Interviewer: The target is a DUF7878 domain-containing protein from Actinomycetes, possibly a single domain of it: MTEVELVYDRLRTDDLRGTTQADYLVAFDAHIRLLEGDEVIYDEAGFPVVELARSLRIWLGDPGESDFEFDSMSYEEPGAIAIRNTPAGWVFGSVFAPSVWTNPAEWRAVDECCRHFIARVEADLDGLGLDPGDVLR

The starting design is a 63-residue minibinder: RRRRRRRRRLFRRLARLRNSGGLSERERDEFDDWFELFQRNRREFFLRVREFLERRERRRRAA

Computed backbone of the complex, before any changes:
Amino acid sequence: MTEVELVYDRLRTDDLRGTTQADYLVAFDAHIRLLEGDEVIYDEAGFPVVELARSLRIWLGDPGESDFEFDSMSYEEPGAIAIRNTPAGWVFGSVFAPSVWTNPAEWRAVDECCRHFIARVEADLDGLGLDPGDVLR
Amino acid sequence: RRRRRRRRRLFRRLARLRNSGGLSERERDEFDDWFELFQRNRREFFLRVREFLERRERRRRAA
């Protein structure tokens, strides 16, 4: 089956000056891509991937009854990444690329996609000497 | 697939100033209050960030 992925590269970690959660949430950015198979649904340079990981982690902890819309300090409009439950299943997309959404998927695929992304962010934070649980709380 | 509109990243501009050492000590203290504000009232958060950046820009032009 066509797999939905949230991936990133070119993580920037320069010039972290503070030690508050807010500092960590805004200090790191990367080039994010929302993929379905080989198709790029949405991509964005300088994306706050740590903030997204926190938001997804919180959302997954609330039994998945509601849609996800990324509410970020970096964007006045929510939904830079969105995950919506439709009658046909769950779809991923972005309000910044609204004409293309992924094919409907079951919750398991959503859960796996999001947890894989969070794990990647956690591993990068750990590699920087930070406590992922504290940063993403 | 076309973006609907250009996004503005007002808080990211502020964060870059903070990370680069471009904020005064007083301005850095204000930044921490804004994260708490964002969590409670996102509309007010963006208004205050916008106002802050506008005041800072006015000071630069006046200098």

Where does it sit?

Designer: Its three helices cover a site with hydrophobic residues, including target Val26 and Met73, and many acidic ones, including Asp23, Asp29, Asp71 and Glu76. Every structure and outcome here is computed, with no measured affinity behind it.

Interviewer: Take the binder's arginine 18 to lysine. The arginine forms a salt bridge with target Asp23.

Designer: The variant ranks about level with the start, which remains the working design. Lysine keeps the bridge, so either positive group seems to serve.

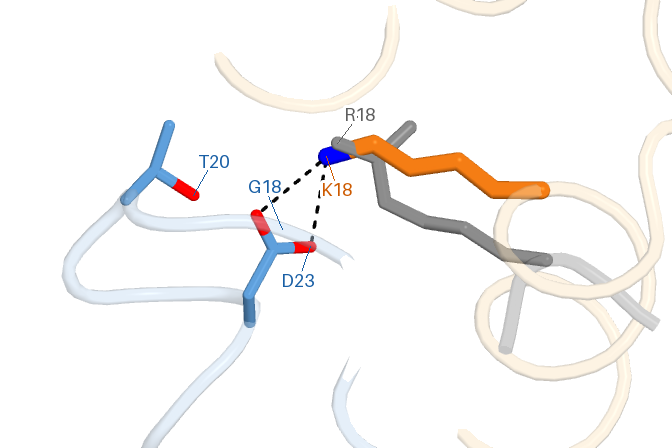
Arginine 18 to lysine near target Asp23, with the old side chain gray, the new one orange and target residues blue. Dashes in these pictures mark polar contacts in a single prediction; the description keeps to bonds found in a majority of the models.

Interviewer: What about arginine 18 to alanine, with phenylalanine 45 to methionine? Phe45 rests against target Met73.

Designer: Predicted binding is weaker, and both are dropped. The variant has no reliable pose. Losing a charge pair or an aromatic contact could each be responsible.

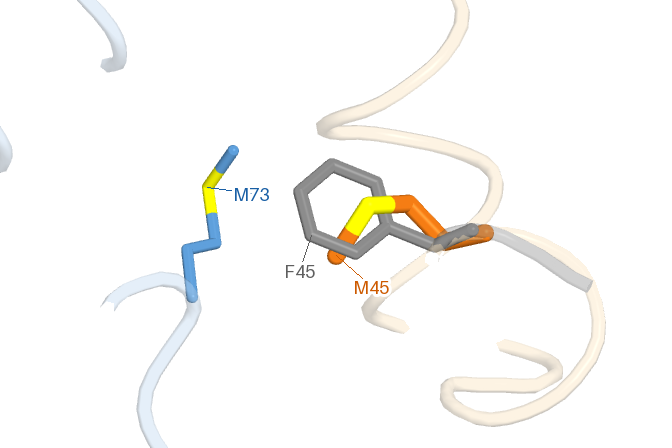
Phenylalanine 45 to methionine beside target Met73.

Interviewer: And arginine 42 to glutamate, again with phenylalanine 45 to methionine? Arg42 pairs with target Asp71, touches Pro78 and hydrogen-bonds to the backbone of Tyr75 and Glu76.

Designer: That ranks lower too, and its placement is uncertain. Glutamate would plausibly repel Asp71, but Met45 is present in both variants, so I can't assign blame.

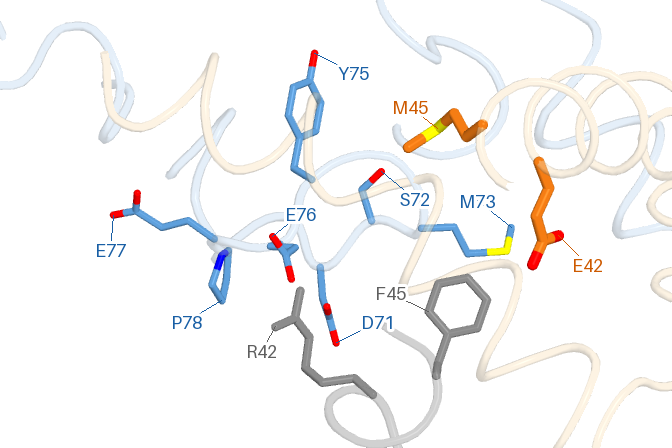
Arginine 42 to glutamate and phenylalanine 45 to methionine, overlaid on the earlier pose near target Asp71, Met73 and Glu76.

Interviewer: Suppose we change arginine 7 to tyrosine and alanine 15 to tyrosine. They touch target Phe96 and Val26, respectively.

Designer: The pair is predicted to be tolerated, without displacing the start. Tyr15 lies against target Val26 and Ala27 and hydrogen-bonds to Asp23 and the Arg17 backbone, while Tyr7 only grazes Glu76. Gains and losses may cancel.

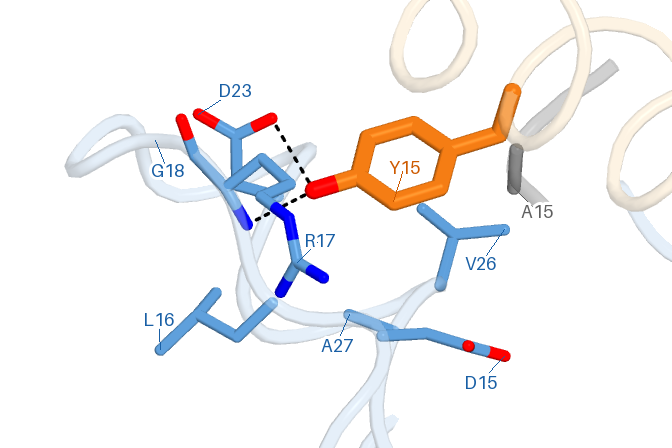
Alanine 15 to tyrosine among target Arg17, Asp23, Val26 and Ala27.

Interviewer: How about arginine 4 to histidine and arginine 12 to lysine? Arg4 pairs with target Glu77, and Arg12 with Asp29 while bonding to the Gly46 backbone.

Designer: Predicted affinity increases, making this the working design. His4 has no stable partner, but Lys12 bridges target Asp15 and Asp29 and bonds to the backbone of Val26 and Ala27. Binder Arg9 also gains target Asp29 and Ser74. Lysine's compact charged tip may suit that cluster of oxygens, though neither substitution is isolated.

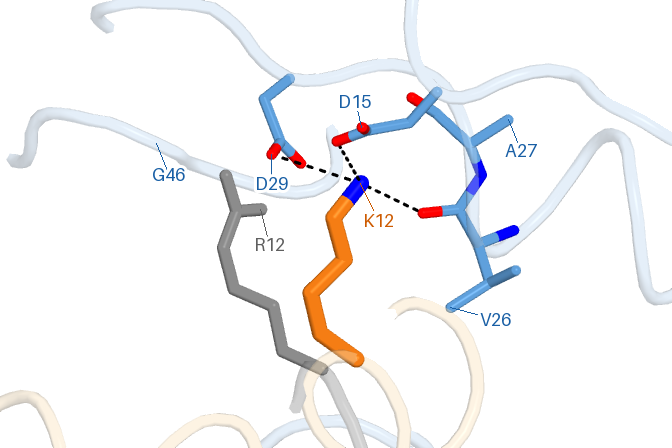
Arginine 12 to lysine near target Asp15, Val26, Ala27 and Asp29.

Interviewer: Then alanine 15 to leucine and glutamine 39 to glutamate? Ala15 meets target Val26, and Gln39 just brushes Arg54.

Designer: Together they are computed to be favorable and carry forward. Leu15 covers target Val26 and Ala27, and Glu39 forms a salt bridge with Arg54. Added hydrophobic coverage and complementary charge could both contribute.

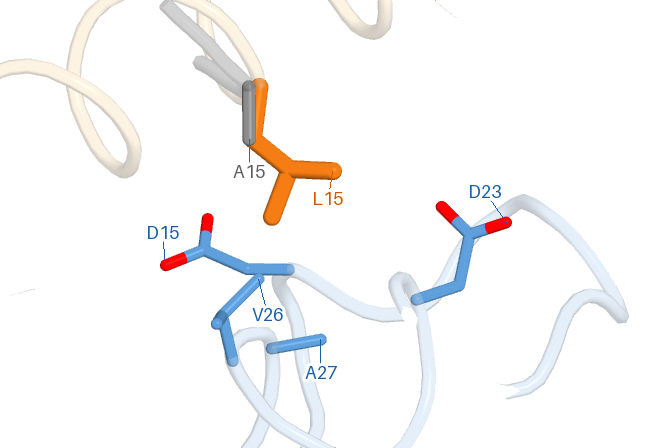
Alanine 15 to leucine beside target Val26 and Ala27.

Interviewer: What does arginine 18 to lysine do in this background, where the arginine still pairs with target Asp23?

Designer: Here it ranks higher and is kept. That bridge persists, and binder Arg3 gains one to target Glu77. The local contacts don't explain the difference from before.

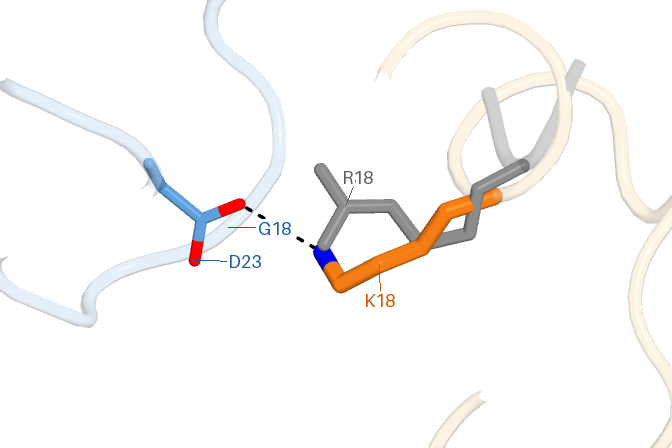
Arginine 18 to lysine near target Gly18 and Asp23.

Interviewer: Consider lysine 12 to methionine, phenylalanine 31 to tyrosine and phenylalanine 46 to arginine. Lys12 bridges target Asp15 and Asp29, Phe31 skims Ala22 and Asp23, and Phe46 contacts Met73, Tyr75 and Glu76.

Designer: Predicted binding is much weaker, so none stays. Tyr31 bonds to target Asp23, and Arg46 to Asp71 and nearby backbone. But Met12 loses the lysine's salt bridges and backbone bonds, and Arg46 leaves Met73. The new polar contacts apparently can't compensate.

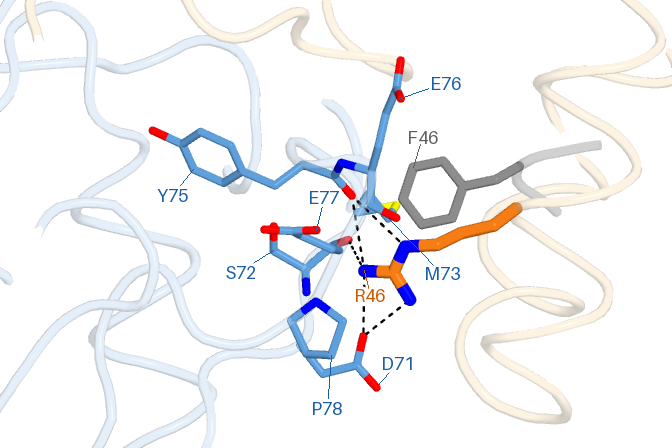
Phenylalanine 46 to arginine along the target loop from Asp71 to Pro78.

Interviewer: And arginine 3 to leucine with arginine 16 to tyrosine? Arg3 engages target Glu77 and the Val95 backbone, while Arg16 pairs with Asp15.

Designer: This is predicted to be severely damaging and is discarded. Neither replacement holds a contact, and binder Lys12 and Leu15 lose some of theirs. Removing positive charges facing an acidic surface is the likely cost.

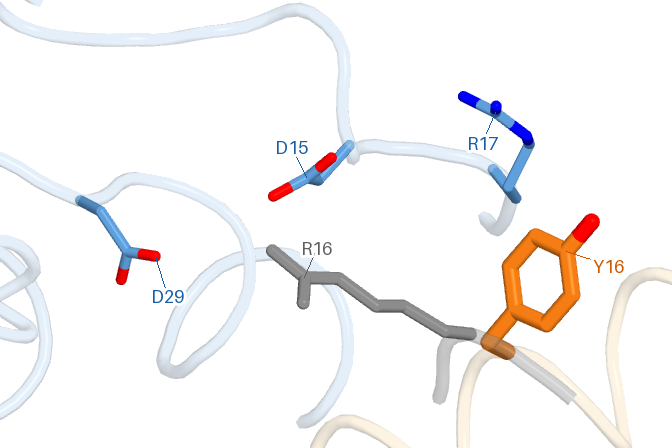
Arginine 16 to tyrosine near target Asp15, Arg17 and Asp29.

Interviewer: What of arginine 7 to histidine alone? Arg7 now pairs with target Glu44 and contacts Phe96, including its backbone.

Designer: Predicted affinity decreases, so arginine stays. His7 hardly reaches target Glu76, and binder Arg3 loses Glu77, although Arg5 picks up Glu44. Shorter and mostly neutral, histidine probably can't replace arginine's interactions in this pose.

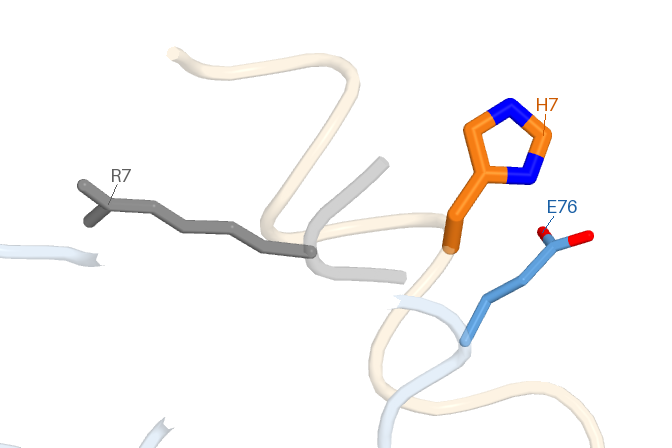
Arginine 7 to histidine near target Glu76, with the old binder overlaid on the new pose.

Interviewer: How does phenylalanine 11 to leucine fare? The ring sits against target Val26 and Met73.

Designer: It ranks far higher and becomes the working design. Leu11 contacts target Met73 and Ser74. Binder His4 now engages target Glu44 and Tyr75, while Arg3 and Arg7 release Glu77 and Phe96. I infer that the smaller side chain lets the first helix settle differently.

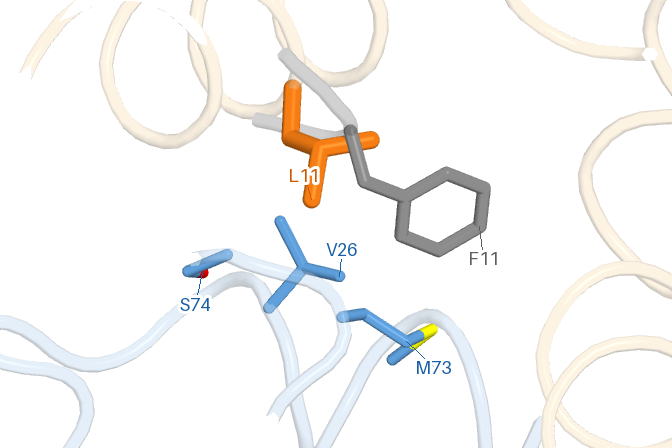
Phenylalanine 11 to leucine among target Val26, Met73 and Ser74.

Interviewer: What about the binder's own aspartate 29 to arginine? It has no consistent target contact.

Designer: That is computed to be unfavorable and isn't kept. Arg29 finds no partner either, and binder Lys12 and Phe31 lose some packing while other contacts appear. The effect may be indirect, since the aspartate could help stabilize this arginine-rich binder.

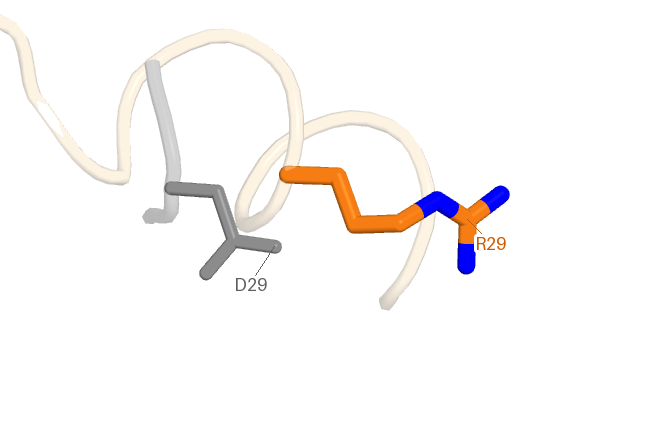
Aspartate 29 to arginine on the binder, with no target residue close enough to draw.

Interviewer: Take arginine 7 to histidine, phenylalanine 35 to leucine and arginine 56 to tryptophan. Arg7 now meets target Ser74 and Glu76. Phe35 touches Gln21, Ala22, Leu25, Arg54 and Met73, while Arg56 has no steady partner.

Designer: The combination is predicted to be advantageous and is adopted. His7 contacts target Ser74 and Glu76 and bonds to the Met73 backbone. Leu35 retains Gln21, Leu25 and Met73, and Trp56 stays unengaged. Histidine may fit now that Leu11 is present, or the other substitutions may outweigh its cost.

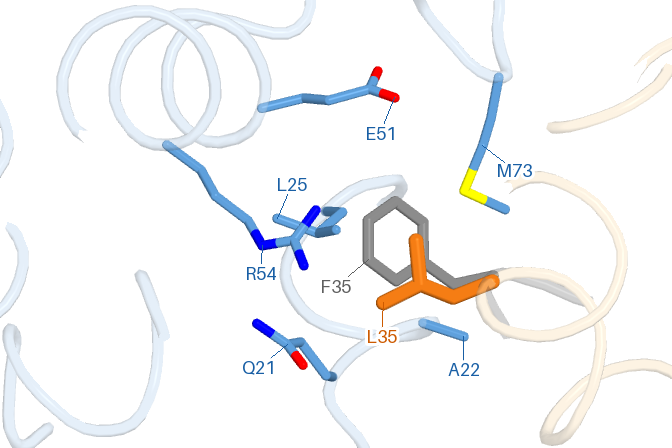
Phenylalanine 35 to leucine among target Gln21, Leu25, Arg54 and Met73.

Interviewer: And leucine 15 to tryptophan, aspartate 32 to serine and phenylalanine 46 to leucine? Leu15 touches target Asp15, Val26 and Ala27. Asp32 meets Thr20, near the like-charged Asp23, and Phe46 spans Met73, Tyr75 and Glu76.

Designer: The variant ranks far lower and is set aside. Trp15 shifts toward target Ala22 and Asp23, Ser32 loses contact, and Leu46 retains only Glu76. Binder Lys12 and Asn19 also lose bonds to the target backbone. Tyrosine at 15 appeared tolerated, so bulk alone is a doubtful explanation, and lost packing at 46 may matter.

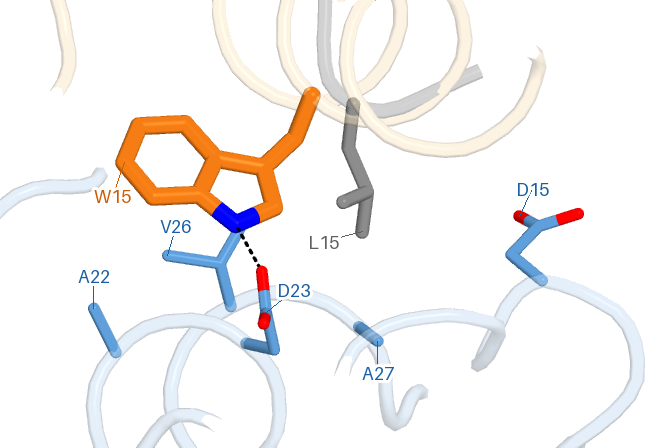
Leucine 15 to tryptophan near target Ala22, Asp23, Val26 and Ala27.

Interviewer: What happens with tryptophan 34 to phenylalanine? Trp34 only grazes target Met73.

Designer: Predicted binding is essentially unchanged, so tryptophan stays. Phenylalanine makes the same glancing contact, suggesting either ring will do.

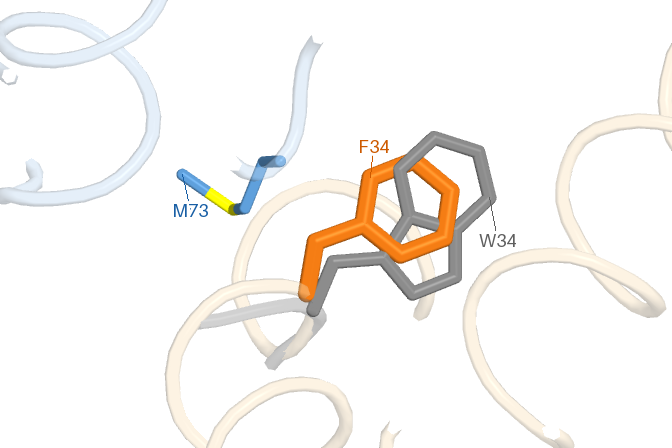
Tryptophan 34 to phenylalanine near target Met73.

Interviewer: And leucine 53 to tyrosine, where the leucine makes no lasting target contact?

Designer: It ranks about the same and isn't adopted. Tyr53 also stays off the target, which probably explains the indifference.

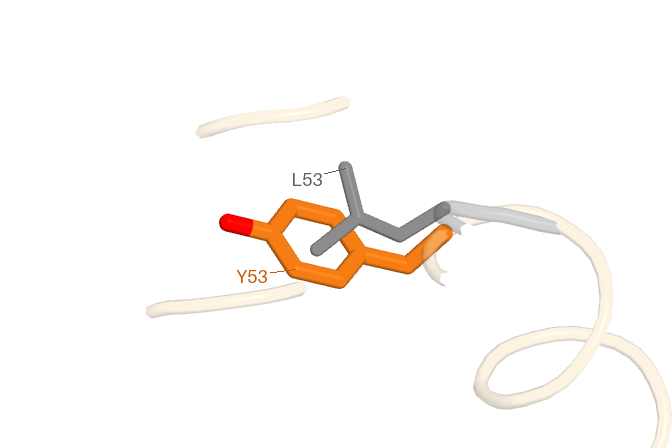
Leucine 53 to tyrosine, with no target residue near enough to show.

Interviewer: Which design comes out best overall?

Designer: The one carrying His4, His7, Leu11, Lys12, Leu15, Lys18, Leu35, Glu39 and Trp56. It ranks far above the start, with a confidently predicted interface: RRRHRRHRRLLKRLLRLKNSGGLSERERDEFDDWLELFERNRREFFLRVREFLERWERRRRAA

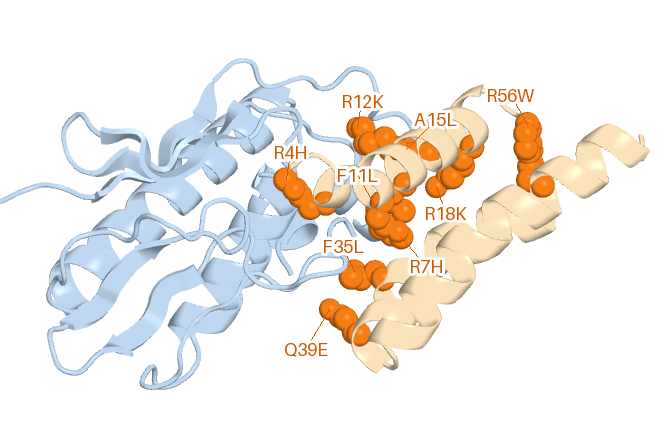
The final complex, with the target pale blue, the binder pale orange and side chains that differ from the start as orange spheres.

Interviewer: What does this target want from a binder?

Designer: The predictions favor hydrophobic cover over target Leu25, Val26, Ala27 and Met73, from binder leucines at 11, 15 and 35 and phenylalanines at 38, 45 and 46. Leucine over phenylalanine at 11 is the clearest single gain.

Around that patch, they favor matched charges. Binder Lys12 and Arg16 meet target Asp15, Arg8 and Lys12 meet Asp29, Lys18 meets Asp23, and Arg42 and Arg50 meet Asp71 and Glu76. Binder Glu39 complements target Arg54. Arg8, Lys12 and Arg42 also bond to the target backbone, while the histidines at 4 and 7 engage it steadily only in designs containing Leu11.

They argue against removing or reversing those positive charges, or replacing Phe45 and Phe46, though that evidence comes from combined substitutions. They also disfavor arginine at binder position 29, even though it makes no steady contact with the target.